Interviewer: A methionine at the very tip of the target chain sits in this site. The target is a bacterial large polyvalent protein associated domain-containing protein, possibly just one domain of it: MKDERGLYYHPFPQNTHVRMYVRETGEGTCFRLWNSDDPNLWEEHGWVSYDAIRQASAMYKGEGFNPNEAYDIEVARELLRKTS

The starting antibody Fv is: VH: QVQLVQSGAEVKKPGSSVKVSCKASGGSYAFYKYEISWVRQAPGQGLEWMGGIYLFYGFINYAQKFQGRVTITADESTSTAYMELSSLRSEDTAVYYCARQSPTYGLEVWGQGTTVTVSS VL: DIQMTQSPSSVSTSVGDRVTITCRASQDIEFNLAWYQQKPGKAPKLLIYDADDLESGVPSRFSGSGSGTDFTLTISTLQPEDFATYYCQQDYDYPTTFGGGTKVDIK

The predicted pose of the binder on its target:
């Protein structure tokens, strides 16, 4: 999927208000979260590399949320392959 | 390459049920991670989405028109989705397709279709 | 539900002609529109996704354009294998819905 912010997928298909944007950089595949119900989210957070997400996920001890469920490297690579 | 192979044609009486299968080949990831949709086409008519299943996200969506008559299930171990339509009527005579949604958008892979004929 | 109005319902045309098919959504669907080709007795085939992106293996004579509510499929130089029925589909919101189809026939 795409819009003026770039290529995206829905990390939670039941909640289309959330969009995960993807791009390829010199640091690899990068992700950026957007939510129509929280317009400041995009401005407050930048692009994050998959490696940084993996490191943060390995250190996370919180309850309920698994960062790997939102950051889908296989979907991101498919999006970037089809449009590159 | 992912392929979707559907069960054979069926002839049914009004008031009965039909269960159509859709087996994915080419890996359980393609079945588990992507939405499998069911789309029907009555003779000489257009395409109509009935519902879909996402196993990875653990949810099923039904078009409101079919709510209460359609049941979509899946067996991850066999990479097979099922659509069951109950209380069949003559207007349910159609070709029933399964299709896999691409993560980028669109129904990229389609089954061959299953003809269901409902007649007295 | 988002209604997809497709026009014309049919067109009679000749090999080599330019064919234009339109699809209108009842609300803004951004770029979330796909185009499909269907031949008699066959499953639909994805041609265009995200309004204007060509699916792999689809000939370059097919193109899509538009965003928001108004979308167009164009066949620049019709070939004999292009006689078929064409459908648009939105996947912006559930339930995903299709246009009524456009039958492209030989004149």
């Amino acid at each position: 999927m795409k819009d003026e912010r770039g290529l995206y997928y829905h990390p939670f298909p039941q909640n289309t208000h959330v969009r995960m944007y993807v791009r390829e950089t010199g640091e690899g595949t990068c992700f950026r979260l957007w939510n129509s119900d929280d317009p400041n989210l995009w401005e407050e957070h930048g692009w994050v590399s998959y490696d940084a997400i993996r490191q943060a996920s390995a250190m996370y001890k919180g309850e309920g949320f698994n960062p790997n469920e939102a950051y889908d490297i296989e979907v991101a690579r498919e999006l970037l392959r089809k449009t590159s | 390459q992912v392929q979707l192979v559907q069960s054979g044609a069926e002839v049914k009486k009004p008031g009965s049920s039909v269960k159509v299968s859709c087996k994915a080949s080419g890996g359980s990831y393609a079945f588990y991670k992507y939405e499998i949709s069911w789309v029907r086409q009555a003779p000489g008519q257009g395409l109509e989405w009935m519902g879909g299943i996402y196993l990875f996200y653990g949810f099923i969506n039904y078009a409101q028109k079919f709510q209460g008559r359609v049941t979509i299930t899946a067996d991850e171990s066999t990479s097979t989705a099922y659509m069951e339509l109950s209380s069949l009527r003559s207007e349910d005579t159609a070709v029933y397709y399964c299709a896999r949604q691409s993560p980028t958008y669109g129904l990229e892979v389609w089954g061959q279709g299953t003809t269901v004929t409902v007649s007295s | 539900d988002i209604q997809m109005t497709q026009s014309p319902s049919s067109v009679s045309t000749s090999v080599g002609d330019r064919v234009t098919i339109t699809c209108r959504a009842s609300q803004d669907i951004e770029f979330n529109l796909a185009w499909y080709q269907q031949k008699p007795g066959k499953a639909p085939k994805l041609l265009i996704y995200d309004a204007d992106d060509l699916e792999s293996g689809v000939p370059s004579r097919f193109s899509g354009s538009g965003s928001g509510t108004d979308f167009t499929l164009t066949i620049s130089t019709l070939q004999p294998e292009d006689f078929a029925t064409y459908y648009c589909q939105q996947d912006y919101d559930y339930p995903t819905t299709f246009g009524g189809g456009t039958k492209v026939d030989i004149k």

How should I read the results?

Designer: All the structures and outcomes here are computational predictions, not experimental measurements. Antibody residues carry HC or LC, for heavy or light chain, and are numbered sequentially along each chain. Unprefixed residues are the target's. Each mutant is made from, and compared with, the best design so far.

Interviewer: What happens with HC Y54R + HC Y57N + HC F59L + LC E55V?

Designer: It is far less likely to bind, by the model. Originally, the three CDR-H2 aromatics gather around P13 in a target loop, and LC E55 forms a salt bridge with K82. Rings suit proline's flat surface, so losing them may hurt, but the mutant has no reliable placement to confirm that.

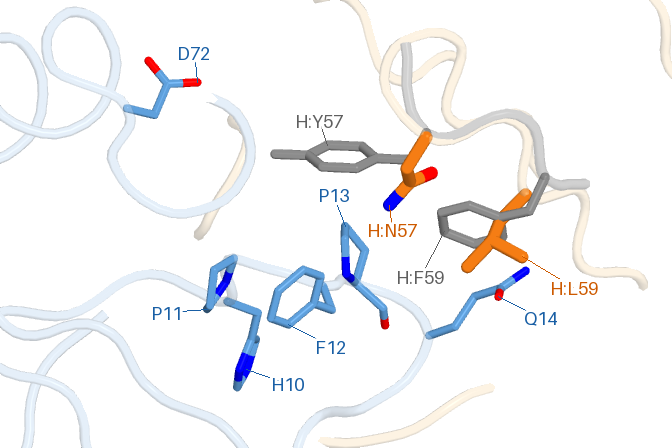
HC F59L + HC Y57N, overlaid on the earlier pose near P13 and Q14, with old side chains gray, new ones orange and target residues blue. Throughout, dashed lines are the polar contacts of just the one model drawn; the text counts only contacts that most of the models share.

Interviewer: And HC Y57V + LC D50E?

Designer: Binding is predicted to become far less likely. HC Y57 normally rests against P13, while LC D50 lies against M1 and K2 and hydrogen-bonds to the M1 backbone. Glutamate keeps the charge but may reach too far, though the model cannot settle on a pose.

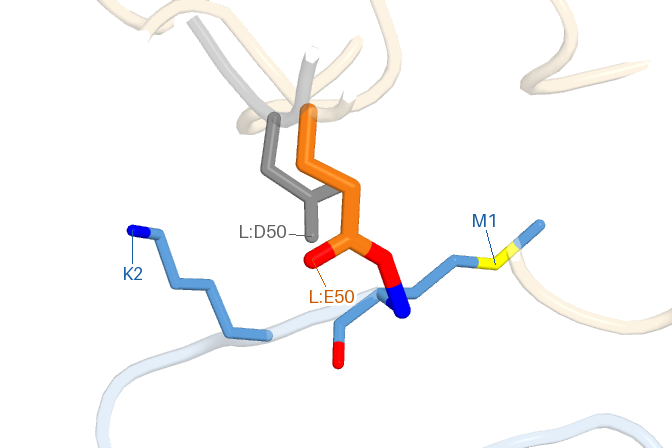
LC D50E beside M1 and K2.

Interviewer: What about HC Y57V + HC F59W?

Designer: That mutant is less likely to bind in the model. Valine only grazes P13 and Q14, and tryptophan keeps the phenylalanine's contact with Q14 but loses P13. Poorer coverage of the proline is a plausible cause. LC Y49 also loses its hydrogen bond to the K82 backbone.

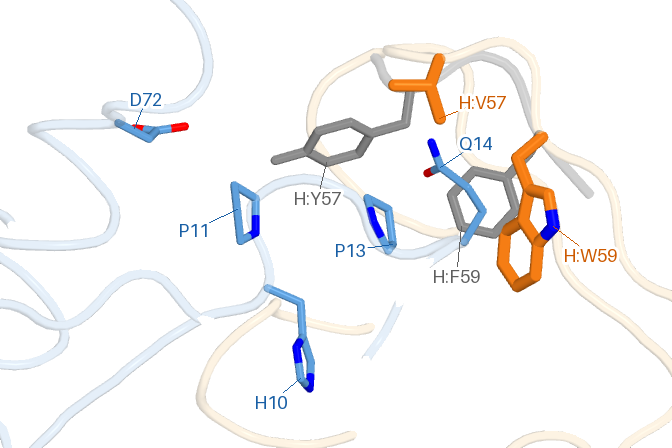
HC Y57V + HC F59W near P13 and Q14.

Interviewer: How does HC T104S + LC N32H fare?

Designer: The model finds it far less likely to bind. HC T104, in CDR-H3, touches L79 and K82 and shares a backbone hydrogen bond with M1; LC N32 just brushes M1 and Y8. Serine drops a methyl group and histidine adds bulk, but the new pose is too uncertain to implicate either.

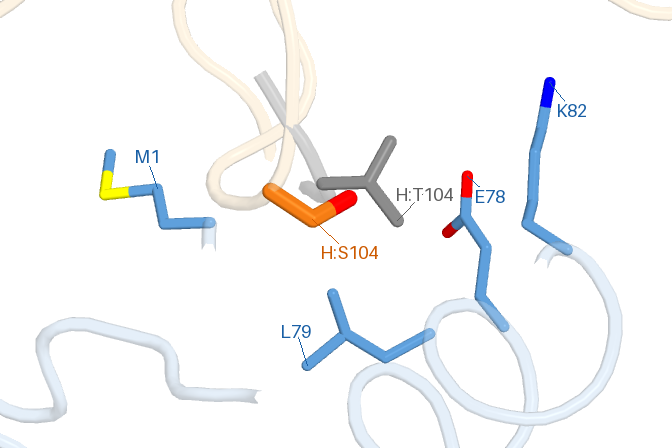
HC T104S among M1, E78, L79 and K82.

Interviewer: And LC D50E + LC D53A?

Designer: The predicted chance of binding falls steeply, and no dependable pose emerges. Alanine cannot make the salt bridge that LC D53 forms with K2, and the longer acid may disturb the fit of CDR-L2 against M1.

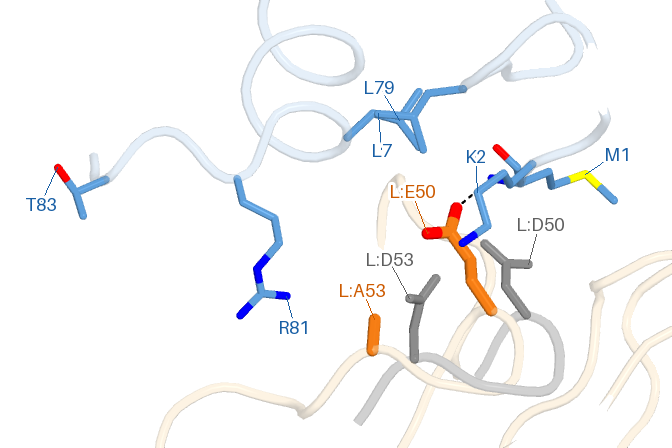
LC D50E + LC D53A near M1 and K2.

Interviewer: What does HC Y29G + LC F31Y do?

Designer: By the model, it is about as likely to bind, so the starting design stays. In CDR-L1, tyrosine covers K2 and D3 as phenylalanine does. Glycine gives up the CDR-H1 tyrosine's contact with E74, but HC K33 gains a salt bridge to E74, which may compensate.

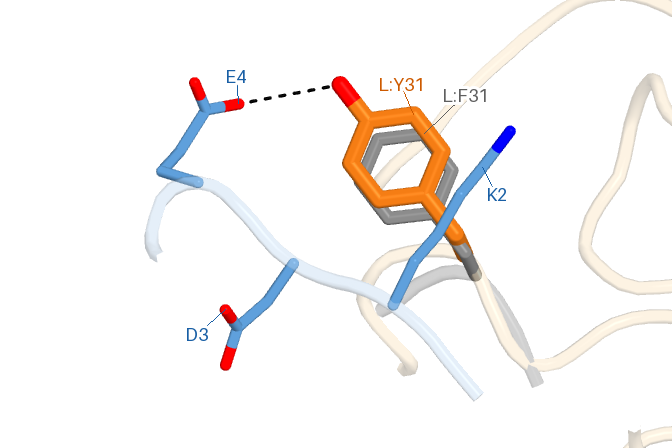
LC F31Y beside K2, D3 and E4.

Interviewer: And HC Y54F + HC Y57H?

Designer: The computed likelihood of binding is essentially unchanged, and the pair is not kept. Both new rings still meet P13, suggesting that the tyrosine hydroxyls are dispensable. Elsewhere, HC Y29 loses touch with E74.

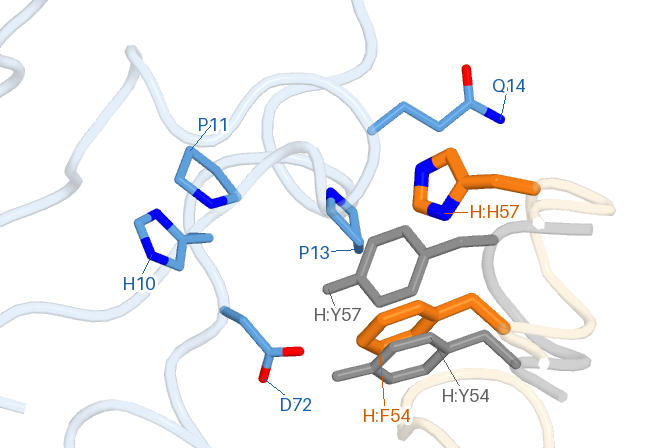
HC Y54F + HC Y57H near P11, P13 and Q14.

Interviewer: What about HC F59I + HC E108L?

Designer: This one is modelled as far less likely to bind, and its placement is unresolved. It removes a ring from P13 and Q14, along with the salt bridge between HC E108 and K82. Any relief from the repulsion between HC E108 and E78 seems insufficient.

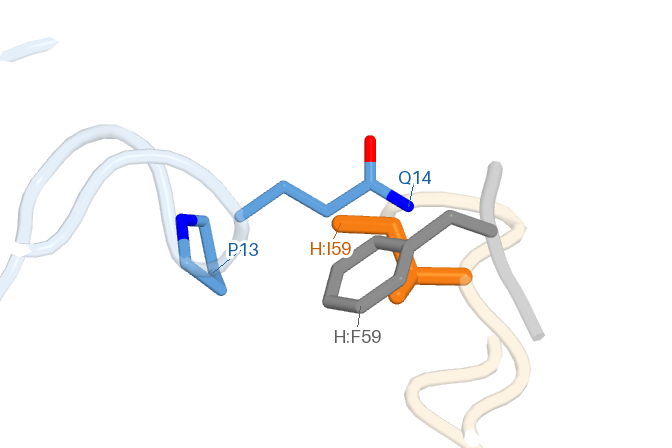
HC F59I beside P13 and Q14.

Interviewer: And HC Q101L + HC P103V?

Designer: It is more likely to bind, by the model, and becomes the best design so far. In CDR-H3, valine keeps proline's contacts with V75 and E78 and adds L79, so its branched, nonpolar side chain may fit this target helix better. HC position 101 makes no consistent contact before or after, but an indirect contribution remains possible.

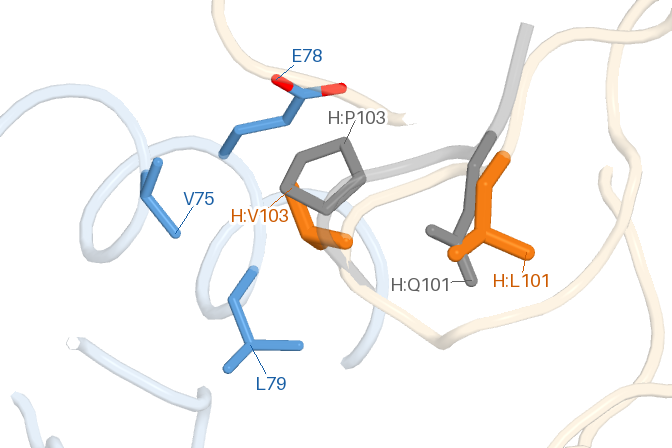
HC Q101L + HC P103V with V75, E78 and L79.

Interviewer: How about HC T104I + LC N32M + LC D50K + LC Y92V?

Designer: By the model, binding is far less likely. In the best design so far, HC T104 contacts K82, LC N32 and LC D50 meet M1, and LC Y92 skims R19. Replacing LC D50 with lysine could repel nearby K2, but four mutations and an uncertain pose leave that a guess.

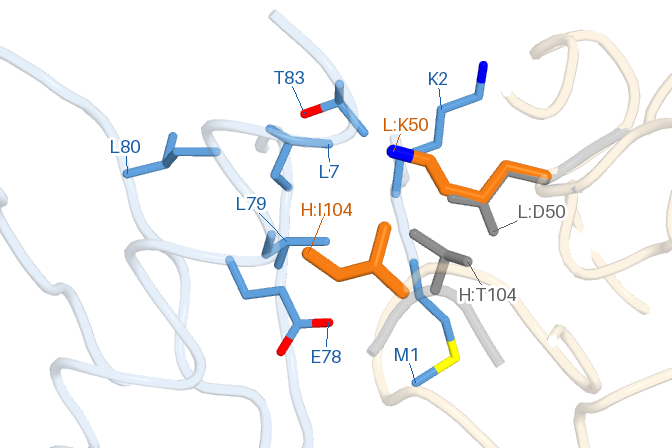
HC T104I + LC D50K, overlaid on the earlier pose near M1, K2 and L79.

Interviewer: And HC Y29K + LC D50W?

Designer: In the prediction, it comes out far less likely to bind. Lysine loses the tyrosine's hydrogen bond to D72 and contact with E74. Tryptophan reaches beyond M1 and K2 to L7, L79 and K82, and new hydrogen bonds appear nearby, but the salt bridge from LC D52 to K2 disappears. Charge pairing may matter more here than added contact.

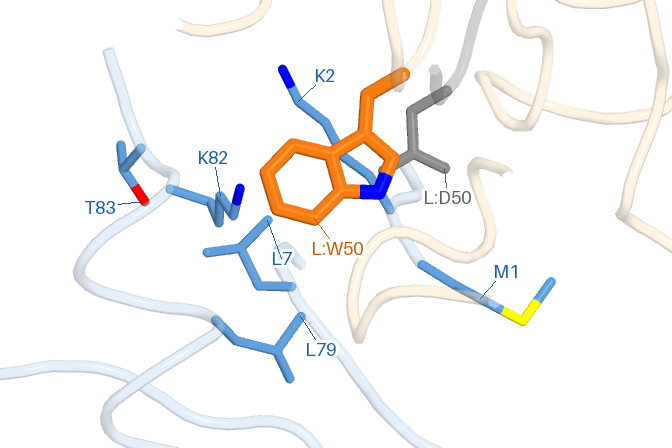
LC D50W among M1, K2, L7, L79 and K82.

Interviewer: What happens with HC Y54A + LC F31E?

Designer: Its modelled prospects of binding drop sharply, with no trustworthy pose. One ring is taken from P13 and another from K2 and D3, where the incoming glutamate could also be repelled by D3.

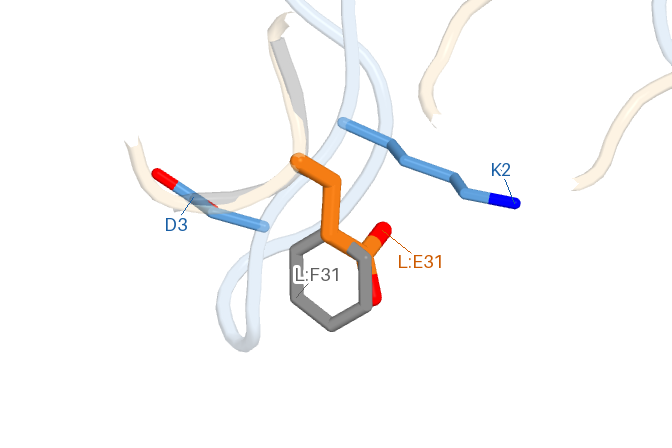
LC F31E beside K2 and D3.

Interviewer: And HC Y54D + HC Y105N?

Designer: Binding is predicted to be less likely. Aspartate lets go of P13, and asparagine only grazes M1, whereas HC Y105 lies against both M1 and H10. Small polar groups seem unable to replace these rings. Hydrogen bonds from HC Y29 to D72 and HC Y34 to E78 also go.

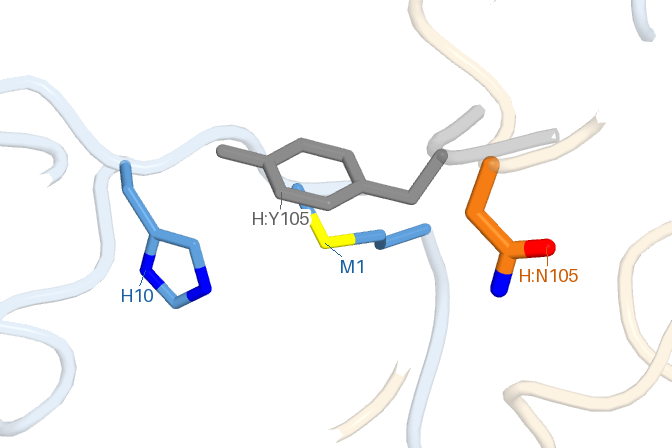
HC Y105N beside M1 and H10.

Interviewer: What about HC Y29R + HC Y54W + HC S102D + LC N32A?

Designer: The model rates it less likely to bind. Arginine forms salt bridges with D72 and E74, and tryptophan still meets P13. However, alanine retreats from M1, aspartate loses serine's faint contact with K82, and HC V103 leaves V75 and E78. The loosened helix contact may outweigh the gains.

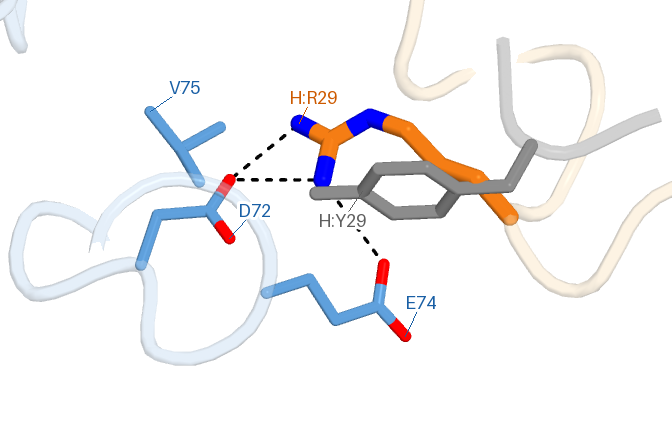
HC Y29R near D72, E74 and V75.

Interviewer: And HC F56K + HC Y57H?

Designer: This mutant is more likely to bind in the model, and both mutations are carried forward. HC F56 has no lasting target contact, whereas lysine forms a salt bridge with D72. Histidine keeps P13 and adds a hydrogen bond to the P11 backbone. Nearby, HC K33 gains E74 as a partner, while HC Y29 and HC Y34 lose hydrogen bonds. The added positive charge plausibly suits this acidic patch, though neither mutation is isolated.

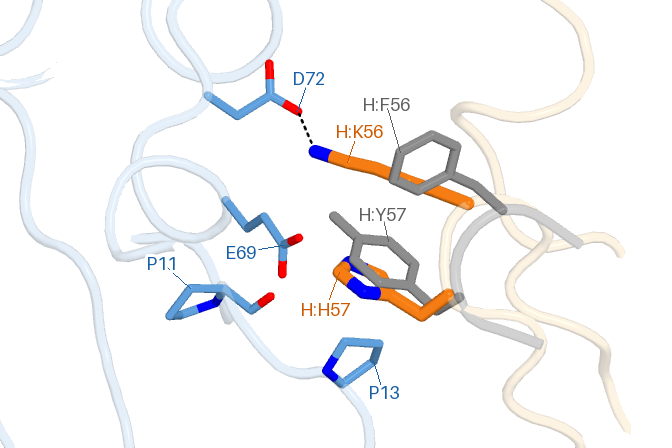
HC F56K + HC Y57H with P11, P13, E69 and D72.

Interviewer: How does HC K33R + HC H57Y do?

Designer: It is less likely to bind, according to the model. Arginine pairs with D72 and E74 just as lysine does, while tyrosine keeps P13 but loses the P11 hydrogen bond. Histidine may fit this setting better, or arginine may carry a cost the contacts don't show.

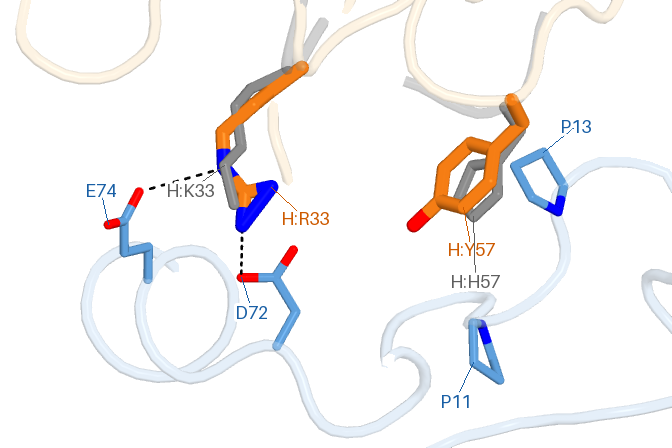
HC K33R + HC H57Y with P11, P13, D72 and E74.

Interviewer: And HC S102A + LC N32K?

Designer: That is predicted to make binding far less likely. Alanine, like serine, scarcely reaches K82. Lysine preserves asparagine's contact with M1 and hydrogen bond to Y8, but brings a positive charge close to R19 on a target strand. Repulsion is a reasonable inference.

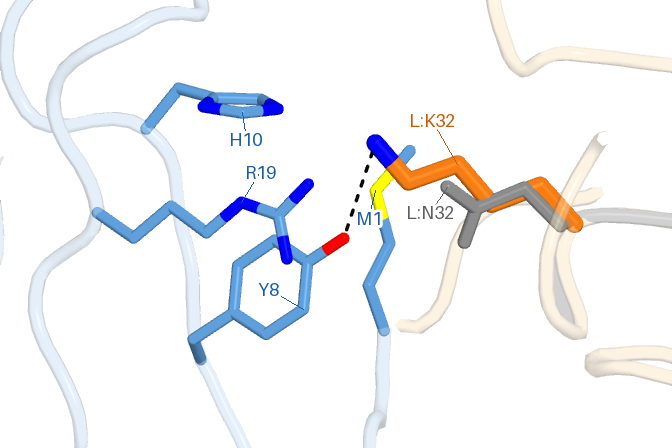
LC N32K among M1, Y8, H10 and R19.

Interviewer: What about HC G58D + HC I60T + HC Y105W + LC T96W?

Designer: The model finds it more likely to bind, so all four are kept. HC W105 retains M1 and H10 and extends to P13 and T16, though it lacks tyrosine's hydrogen bond to the H10 backbone. The other three positions have no persistent target contact, before or after. The P11 hydrogen bond, the HC E108 salt bridge and the LC N32 contact with M1 are lost. The broader ring may outweigh these losses, but cannot take sole credit.

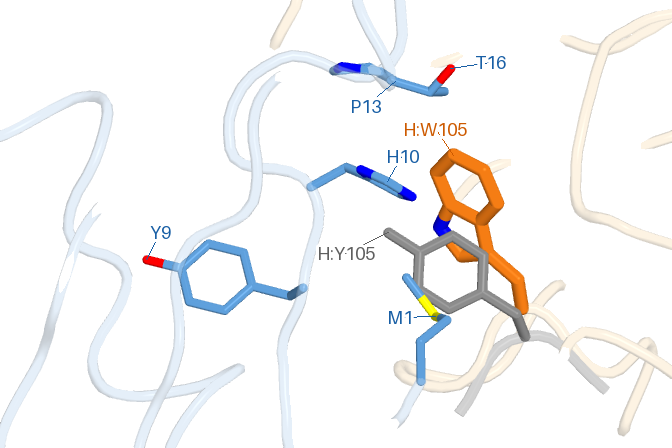
HC Y105W with M1, H10, P13 and T16.

Interviewer: Which design is best overall?

Designer: The one carrying HC F56K + HC Y57H + HC G58D + HC I60T + HC Q101L + HC P103V + HC Y105W + LC T96W. By the model, it is far more likely to bind than the start, and its interface is predicted with confidence. Its sequence is: VH: QVQLVQSGAEVKKPGSSVKVSCKASGGSYAFYKYEISWVRQAPGQGLEWMGGIYLKHDFTNYAQKFQGRVTITADESTSTAYMELSSLRSEDTAVYYCARLSVTWGLEVWGQGTTVTVSS VL: DIQMTQSPSSVSTSVGDRVTITCRASQDIEFNLAWYQQKPGKAPKLLIYDADDLESGVPSRFSGSGSGTDFTLTISTLQPEDFATYYCQQDYDYPWTFGGGTKVDIK

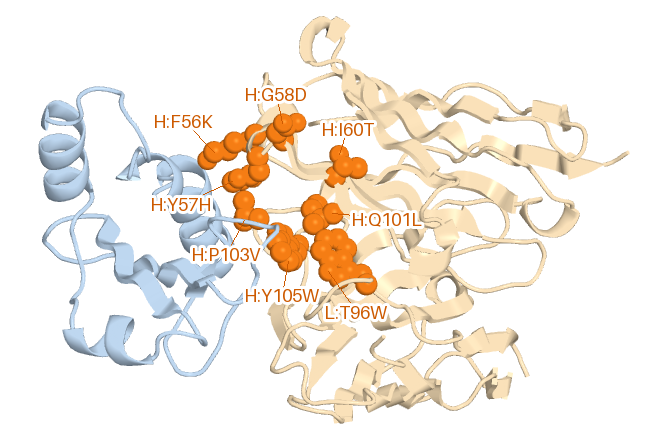
The whole final complex, with the target pale blue, the binder pale orange and side chains that differ from the start as orange spheres.

Interviewer: So what does this target want from a binder?

Designer: The predictions favor rings around P13, supplied by HC Y54, HC H57 and HC F59, with the broad HC W105 spanning from that loop to M1. Against the helix, they favor compact, branched side chains: HC V103 at V75, E78 and L79, and HC T104 at K82.

They also favor complementary charges, patch by patch. HC K33 and HC K56 meet the acidic region around D72. LC D50 holds the M1 backbone, while LC D52 and LC D53 pair with K2 beside the ring of LC F31. LC E30 pairs with R19, and LC E55 joins LC Y49 at K82.

What to avoid is less certain, because the mutations come in groups. The predictions argue against trading the rings at P13 for nonaromatic side chains, replacing LC D50, and adding a positive charge near R19.